Researcher: How does an antibody grip a loop where aromatic rings sit among glycines, presenting greasy surfaces and polar backbone side by side? That is the problem posed by this DUF1501 domain-containing protein from Actinomycetota.

Target: MELRFTNELIEWRGPAPFYFIQTPADITEEIKVIAAAKTYGWGVLHTNVTINTTQWKTALIPKDGAYLVPIKNAIRLPQKLELGQRVDVRLSFDL

Starting antibody Fv: VH: QVQLVQSGAEVKKPGASVKVSCKAFGYTFTDYLIHWVRQAPGQGLEWVGWIAPKYGLTNYAQKFQGRVTMTRDTSISTAYMELSRLRSDDTAVYYCARGPNGEDPITIWGQGTMVTVSS VL: DIQMTQSPSSVSASVGDRVTIACRASESIRSNLNWYQQRPGKAPQLLIYAASNLASGVPSRFSGSGSGTDFTLTINSLQPEDFATYYCQQTTGDPWTFGGGTKLEIK

Co-folded model of the target and the binder:
């Protein structure tokens, strides 16, 4: 199962900066169905993320009624992804 | 083998703070959220919040905003919940819980930590 | 916040009985509803997720039904180990909220 969307790269600063892309409302609703079946409402849902030609596996983080897609520096820096840049994201789930 | 082990019972006075620990065993600590849920004596369950240990991201119930801080130390696979400005109605058993992720459907709860706030 | 209302607050039943517990959400939560069992002195245990799916290791005498705002946990042929308190929980959004609980007693 594959979901596709475009949204902005954002920063969250805890003790160190982390970078995310938030899921839009329609994508969030589809993910909630998958998450309810796999996480029992308590956990994170793993997904395969593709940006351009780079694919990696990560956990989706539920936050503020949406999900955050973590964008690690190993992905962000070589692709020169900048804060506020709109990025095309593909999520695929192992069902 | 997978388990969450919490720190021991605490007795506090109103206005003090308490910090409860939750140590994870038998799994990759950073792959799962840790939730905190409390239960006052004879009462139901109340969600306090969660922490994503990998990132230190937190989400707190509005009732606890400004009084609760959730942290973790990934080097010892331990989550913490600190509740400040304690009042008598904070007396409860505090549970940590790991929910499943998409690859491990098991839900694990800690044994609970009794926090008593008495004047 | 989404309020979860359970009824009854307690129920007395005998071994072998069928028991039904209700949970109502203050707005539609679709099927984003979990049920938990809590035995005296123990942490809660997941019974049902996504309204109707049994968690691993849960006996088939437990079933969940409903969608939208009205949900039901049913226990068929009650066993001695089923005397516990049961909680519903919505999983739609922040905060995640629990119902007030239903204590199931032997009588």
């Amino acid at each position: 199962m594959e979901l596709r969307f475009t949204n902005e790269l954002i920063e969250w600063r805890g003790p160190a900066p982390f970078y995310f892309i938030q899921t839009p409302a329609d994508i969030t609703e589809e993910i909630k169905v998958i998450a309810a079946a796999k996480t029992y409402g308590w956990g994170v849902l793993h997904t395969n993320v593709t940006i351009n030609t780079t694919q990696w596996k990560t956990a989706l983080i539920p936050k503020d009624g949406a999900y955050l897609v973590p964008i690690k520096n190993a992905i962000r820096l070589p692709q020169k992804l900048e804060l506020g840049q709109r990025v095309d994201v593909r999520l695929s789930f192992d069902l | 083998q997978v388990q969450l082990v919490q720190s021991g019972a605490e007795v506090k006075k109103p206005g003090a703070s308490v910090k409860v620990s939750c140590k994870a065993f038998g799994y990759t600590f950073t792959d799962y959220l840790i939730h905190w849920v409390r239960q006052a004596p004879g009462q139901g369950l109340e969600w306090v919040g969660w922490i994503a240990p990998k990132y230190g991201l937190t989400n707190y119930a509005q009732k606890f905003q400004g009084r609760v801080t959730m942290t973790r130390d990934t080097s010892i696979s331990t989550a913490y919940m600190e509740l400040s400005r304690l009042r008598s109605d904070d007396t409860a058993v505090y549970y940590c819980a790991r929910g499943p992720n998409g690859e491990d459907p098991i839900t694990i709860w800690g044994q609970g930590t009794m926090v008593t706030v008495s004047s | 916040d989404i309020q979860m209302t359970q009824s009854p607050s307690s129920v007395s039943a005998s071994v072998g009985d069928r028991v039904t517990i209700a949970c109502r959400a203050s707005e539609s939560i679709r099927s984003n509803l979990n049920w938990y069992q809590q035995r005296p002195g123990k942490a809660p245990q997941l019974l049902i997720y996504a309204a109707s799916n049994l968690a691993s290791g849960v006996p088939s005498r437990f079933s969940g039904s409903g969608s939208g705002t009205d949900f039901t946990l049913t226990i068929n042929s009650l066993q001695p180990e089923d005397f516990a308190t049961y909680y519903c929980q919505q999983t739609t959004g922040d905060p995640w909220t629990f119902g007030g609980g239903t204590k199931l007693e032997i009588k």

Modeller: Every structure and change in binding here is computed, not measured. Numbering runs sequentially along each chain, without an antibody scheme. Each mutant is compared with the parent, the best design so far.

Researcher: Heavy-chain P100 rests against target T39, Y40 and W42, heavy-chain P105 touches Y40, and light-chain Q89 hydrogen-bonds to W42. Is the effect on affinity of heavy-chain P100→A and P105→G with light-chain Q89→L positive, negative or null?

Modeller: Negative, by prediction. The mutant cannot be placed reliably on the target, so contacts offer no explanation. Losing two prolines may loosen CDR-H3.

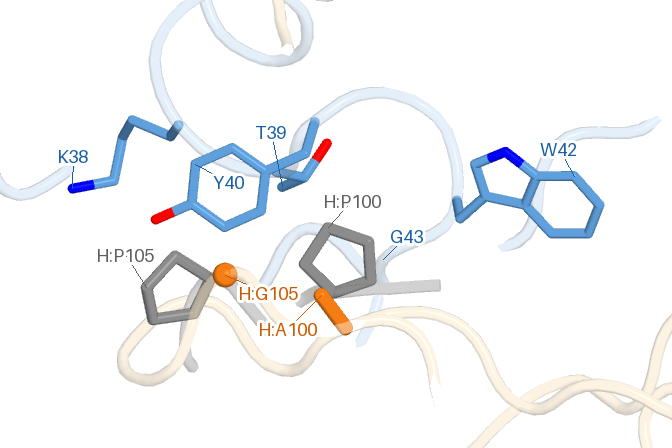
Heavy-chain P100→A and P105→G near target T39, Y40 and W42, with old side chains gray, new ones orange and target residues blue. In every panel, a dashed line is a polar contact in that particular model; the discussion ignores those that don't recur across predictions.

Researcher: Heavy-chain N101 touches target H46, while heavy-chain T107 has no steady partner. Would N101→T with T107→I mature affinity?

Modeller: Yes, predicted affinity improves, and both join the parent. The antibody shifts: T101 meets target V44 and heavy-chain E103 hydrogen-bonds to H46, though heavy-chain H35 loses W42. I107 makes no steady contact. Threonine's methyl may suit the valine, but neither substitution is tested alone.

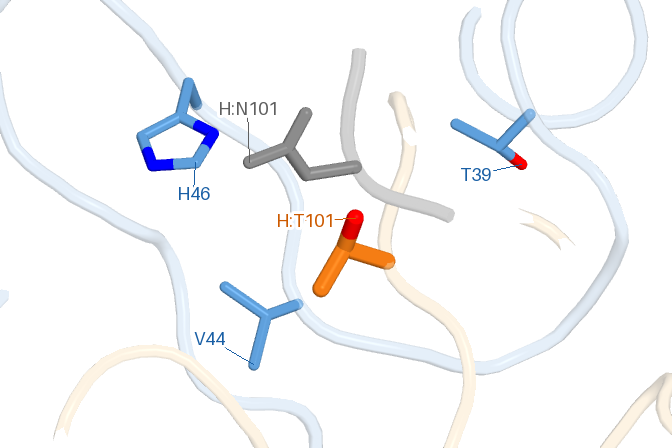
Heavy-chain N101→T near target T39, V44 and H46.

Researcher: Heavy-chain L57 contacts target W12, K63 and L68, and E103 has that bond to H46. Do heavy-chain L57→I and E103→R leave the target bound more firmly?

Modeller: No, less firmly, as modelled. I57 trades target L68 for F20, and R103 finds no lasting partner. The lost hydrogen bond, or positive charge near target K57, could be responsible.

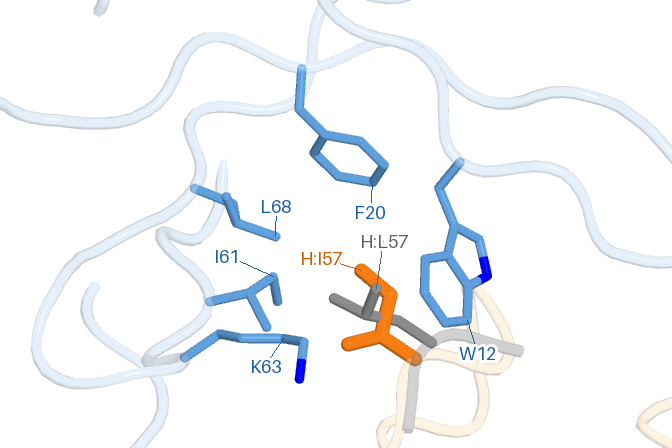
Heavy-chain L57→I near target W12, F20, K63 and L68.

Researcher: Heavy-chain L33 lies against target V44. Is L33→F expected to keep, gain or lose binding?

Modeller: It is expected to lose a great deal. No dependable arrangement emerges, so I can only infer that the ring is too bulky here.

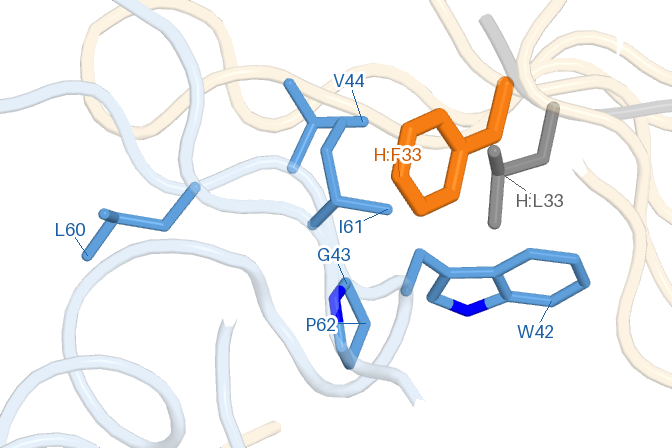
Heavy-chain L33→F near target G43, V44 and P62.

Researcher: Heavy-chain K54 grazes target F18, G102 pairs backbones with target V44, and P105 touches target Y40. Do heavy-chain K54→E, G102→S and P105→N strengthen, weaken or preserve binding?

Modeller: They greatly strengthen predicted binding, and all are carried forward. In a shifted pose, E54 forms a salt bridge with target K72. S102 keeps the V44 bond, contacts target K38 and L45, and hydrogen-bonds to H46's backbone and side chain. N105 hydrogen-bonds to Y40, and heavy-chain H35 regains target W42. Better charge and polar pairing probably help, though the credit cannot be divided.

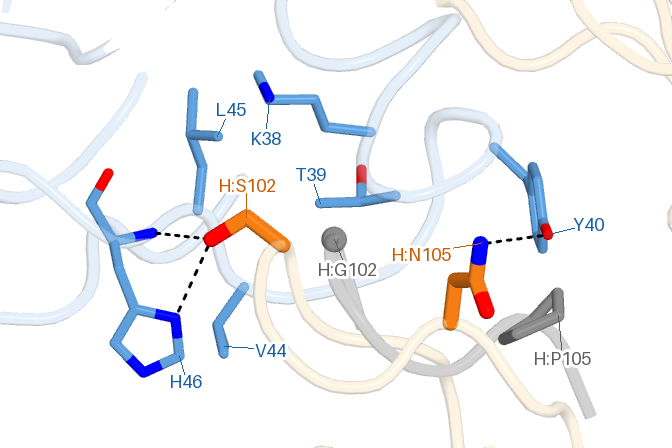
Heavy-chain G102→S and P105→N near target K38, Y40, V44 and H46.

Researcher: Heavy-chain T101 now sits against target V44 and H46. Does T101→A enhance binding?

Modeller: No, it sharply reduces computed binding. Alanine only brushes those residues and target K38 and T39, suggesting that threonine's branch fills space a lone methyl cannot.

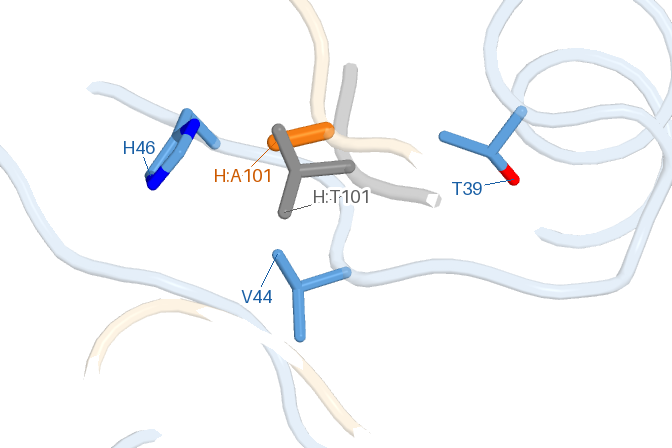
Heavy-chain T101→A near target T39, V44 and H46.

Researcher: Light-chain T91 touches target G41. Light-chain W96 hydrogen-bonds to G41's backbone and contacts target W42 and P62. Is the effect of T91→G with W96→P positive, negative or null?

Modeller: Negative for predicted affinity. G91 just skims target Y40 and G41, and P96 has no steady contact. Together they probably leave the target loop less supported.

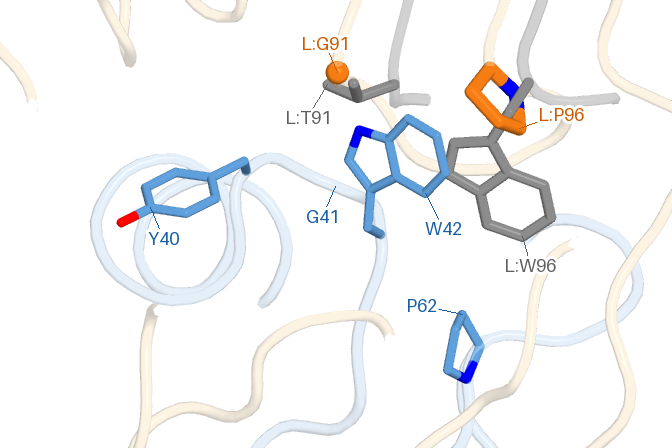
Light-chain T91→G and W96→P near target Y40, G41, W42 and P62.

Researcher: Would light-chain W96→M, replacing that same partner of target G41, W42 and P62, mature affinity?

Modeller: No, predicted affinity stays about flat, and the parent stands. Methionine keeps only the W42 contact, so the hydrogen bond to G41 appears dispensable.

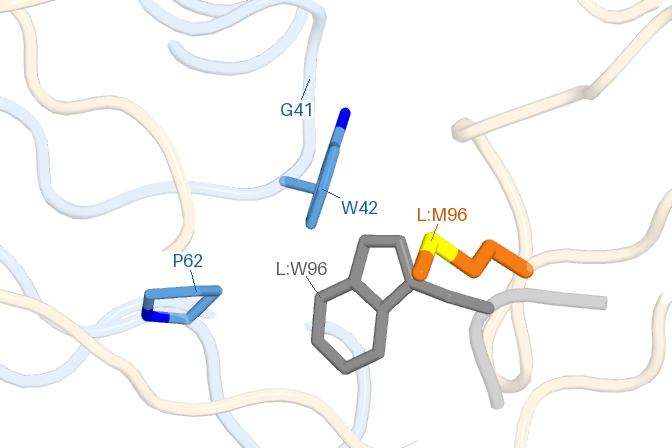
Light-chain W96→M near target G41, W42 and P62.

Researcher: Heavy-chain T101 contacts target V44 and H46, and light-chain Y49 contacts target A37 and Y40. Do T101→Y and Y49→H leave the target held more firmly?

Modeller: No, far less firmly in the prediction. H49 keeps both partners, but Y101 has none, and heavy-chain S102 loses target L45 and its bond to H46's backbone. Tyrosine may be too large there, although the histidine could also contribute.

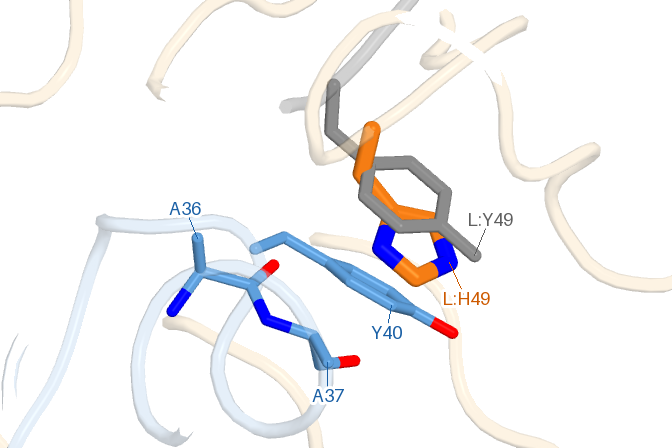
Light-chain Y49→H near target A36, A37 and Y40.

Researcher: Heavy-chain P100 nestles against target T39, Y40, W42 and G43, pairing backbones with V44. Should P100→M keep, gain or lose binding?

Modeller: A large loss is expected. Methionine retains all but G43, yet heavy-chain N105 loses its backbone bond to target Y40, and heavy-chain I107 its contact with that residue. Proline's ring plausibly shapes CDR-H3 for its neighbours.

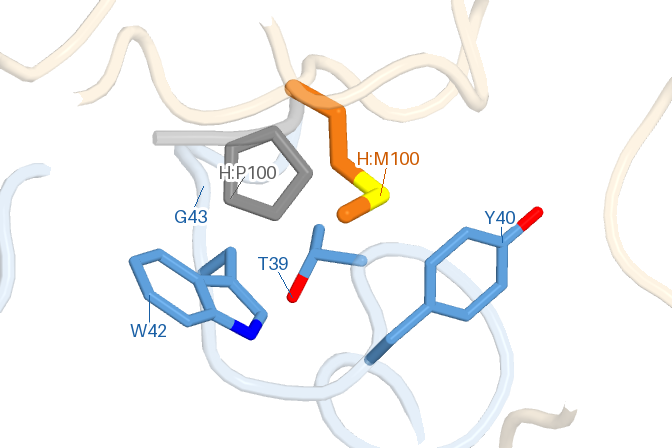
Heavy-chain P100→M near target T39, Y40, W42 and G43.

Researcher: Heavy-chain I107 lies against target Y40 and W42, and light-chain Q89 grazes W42. Do I107→L and Q89→G strengthen, weaken or preserve binding?

Modeller: They weaken it, by this computed estimate. L107 touches Y40 and bonds to it through its own backbone, but neither position holds W42. Looser packing around that tryptophan may be the cost.

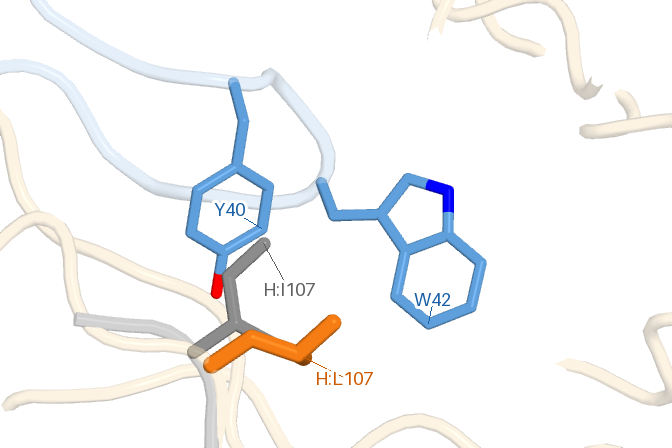
Heavy-chain I107→L near target Y40 and W42.

Researcher: Heavy-chain L33 contacts target G43, V44 and P62, heavy-chain P100 lines the stretch from target T39 to V44, and light-chain T91 touches G41. Does combining L33→P, P100→S and T91→G enhance binding?

Modeller: No, predicted binding falls steeply. The antibody moves, P33 and G91 lose steady contact, and S100 merely brushes target N73. Several supports for the loop probably disappear at once.

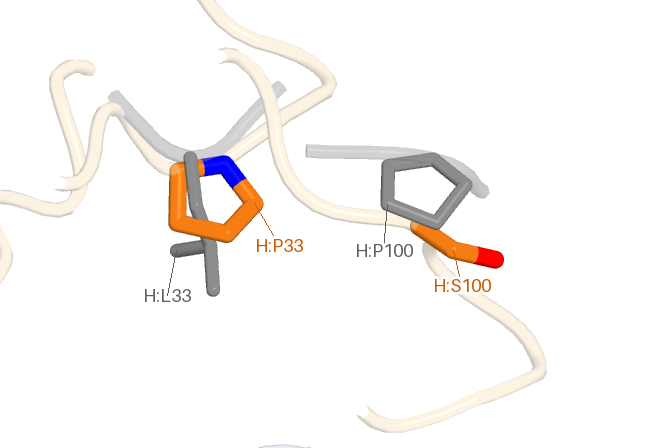
Heavy-chain L33→P and P100→S, with the parent laid onto the new pose and no target residue close enough to draw.

Researcher: Light-chain W96 still contacts target G41, W42 and P62. Is the effect of W96→L positive, negative or null?

Modeller: Essentially null for predicted affinity, so the parent stays. Leucine only grazes G41, while light-chain D94 no longer sits near the like-charged target D64. That relief might offset the lost packing, or tryptophan may simply add little.

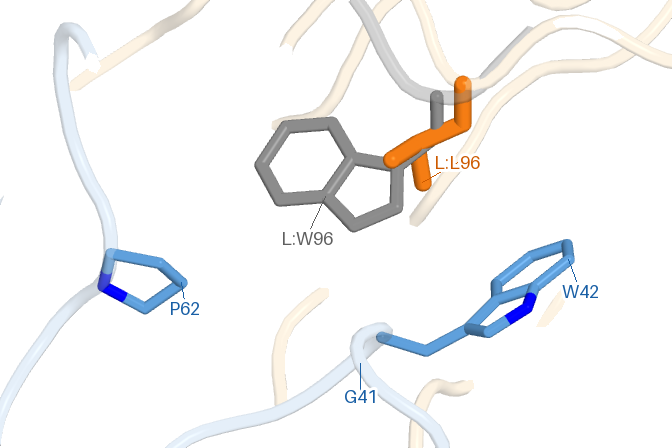
Light-chain W96→L near target G41, W42 and P62.

Researcher: Starting from those same tryptophan contacts, would light-chain W96→Y mature affinity?

Modeller: Yes, it matures predicted affinity, and this mutant becomes the parent. Y96 rests against target W42, and heavy-chain N59 gains a hydrogen bond to target D64. Methionine also touches W42 without benefit, so the smaller aromatic ring may help by letting its surroundings settle.

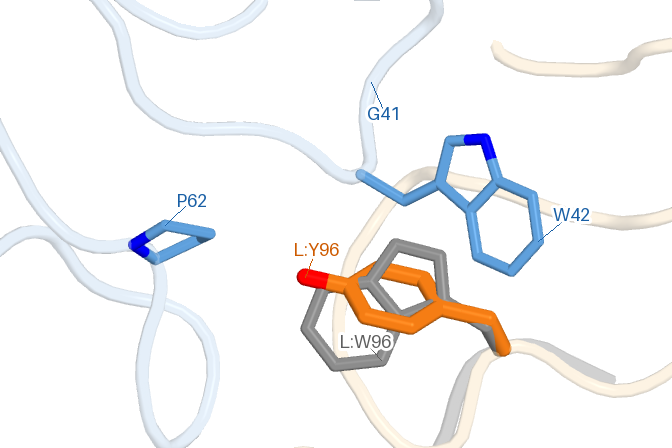
Light-chain W96→Y near target G41, W42 and P62.

Researcher: Heavy-chain S102 hydrogen-bonds to target V44 and H46 and touches K38 and L45, while heavy-chain I107 contacts target Y40 and W42. Do S102→N and I107→K leave the target bound more firmly?

Modeller: No, much less firmly, as modelled. N102 loses the bonds to V44 and H46's side chain, and K107 loses W42. Either extra bulk at 102 or charge beside the aromatic rings could explain it.

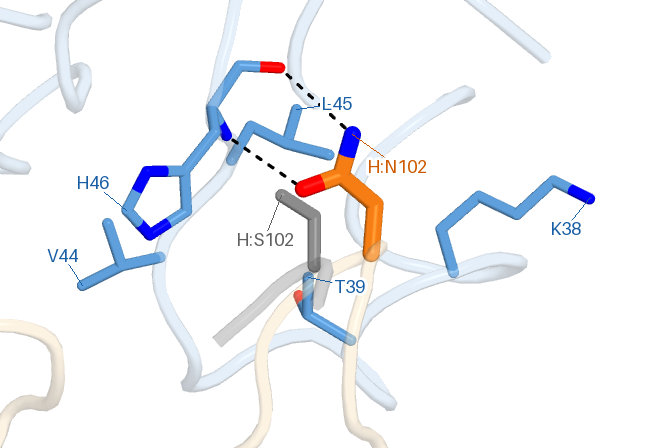
Heavy-chain S102→N near target K38, V44, L45 and H46.

Researcher: Heavy-chain N105 touches and hydrogen-bonds to target Y40. Is N105→P expected to keep, gain or lose binding?

Modeller: It is expected to keep it, and the parent retains asparagine. Proline also lies against Y40, with a hydrogen bond through its own backbone. This suggests that the earlier large gain owes more to heavy-chain E54, S102 or both.

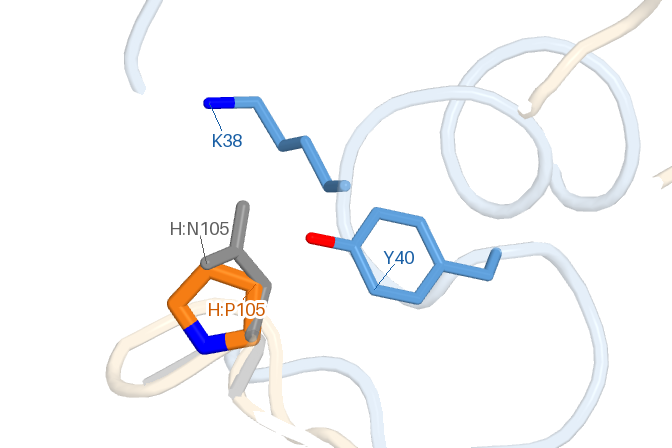
Heavy-chain N105→P near target K38 and Y40.

Researcher: Which design ranks best overall?

Modeller: The one with heavy-chain K54→E, N101→T, G102→S, P105→N and T107→I, plus light-chain W96→Y. It is predicted to bind far better than the start, with a confidently modelled interface.

Its sequence: VH: QVQLVQSGAEVKKPGASVKVSCKAFGYTFTDYLIHWVRQAPGQGLEWVGWIAPEYGLTNYAQKFQGRVTMTRDTSISTAYMELSRLRSDDTAVYYCARGPTSEDNIIIWGQGTMVTVSS VL: DIQMTQSPSSVSASVGDRVTIACRASESIRSNLNWYQQRPGKAPQLLIYAASNLASGVPSRFSGSGSGTDFTLTINSLQPEDFATYYCQQTTGDPYTFGGGTKLEIK

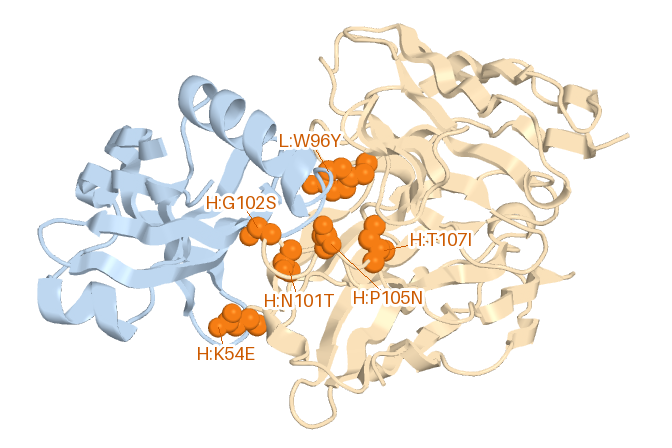
The final complex, with the target pale blue, the antibody pale orange and side chains that differ from the start as orange spheres.

Researcher: What does this target want from a binder?

Modeller: The predictions favor enclosing target Y40 and W42 while hydrogen-bonding to the nearby backbone. Single substitutions support rigid proline at heavy-chain 100, compact, branched threonine at 101, leucine over phenylalanine at 33, and tyrosine at light-chain 96. Heavy-chain 105 accepts asparagine or proline.

Less certainly, combined substitutions favor an acid at heavy-chain 54 facing target K72, a small hydroxyl at 102 for target H46, glutamate at 103 near target K57, and isoleucine at 107 against the aromatic pair. The predictions argue against shrinking heavy-chain 101, adding large rings at 33 or 101, or replacing proline at 100. They also disfavor mutants carrying positive charge at heavy-chain 103 or 107, or glycine at light-chain 89 or 91.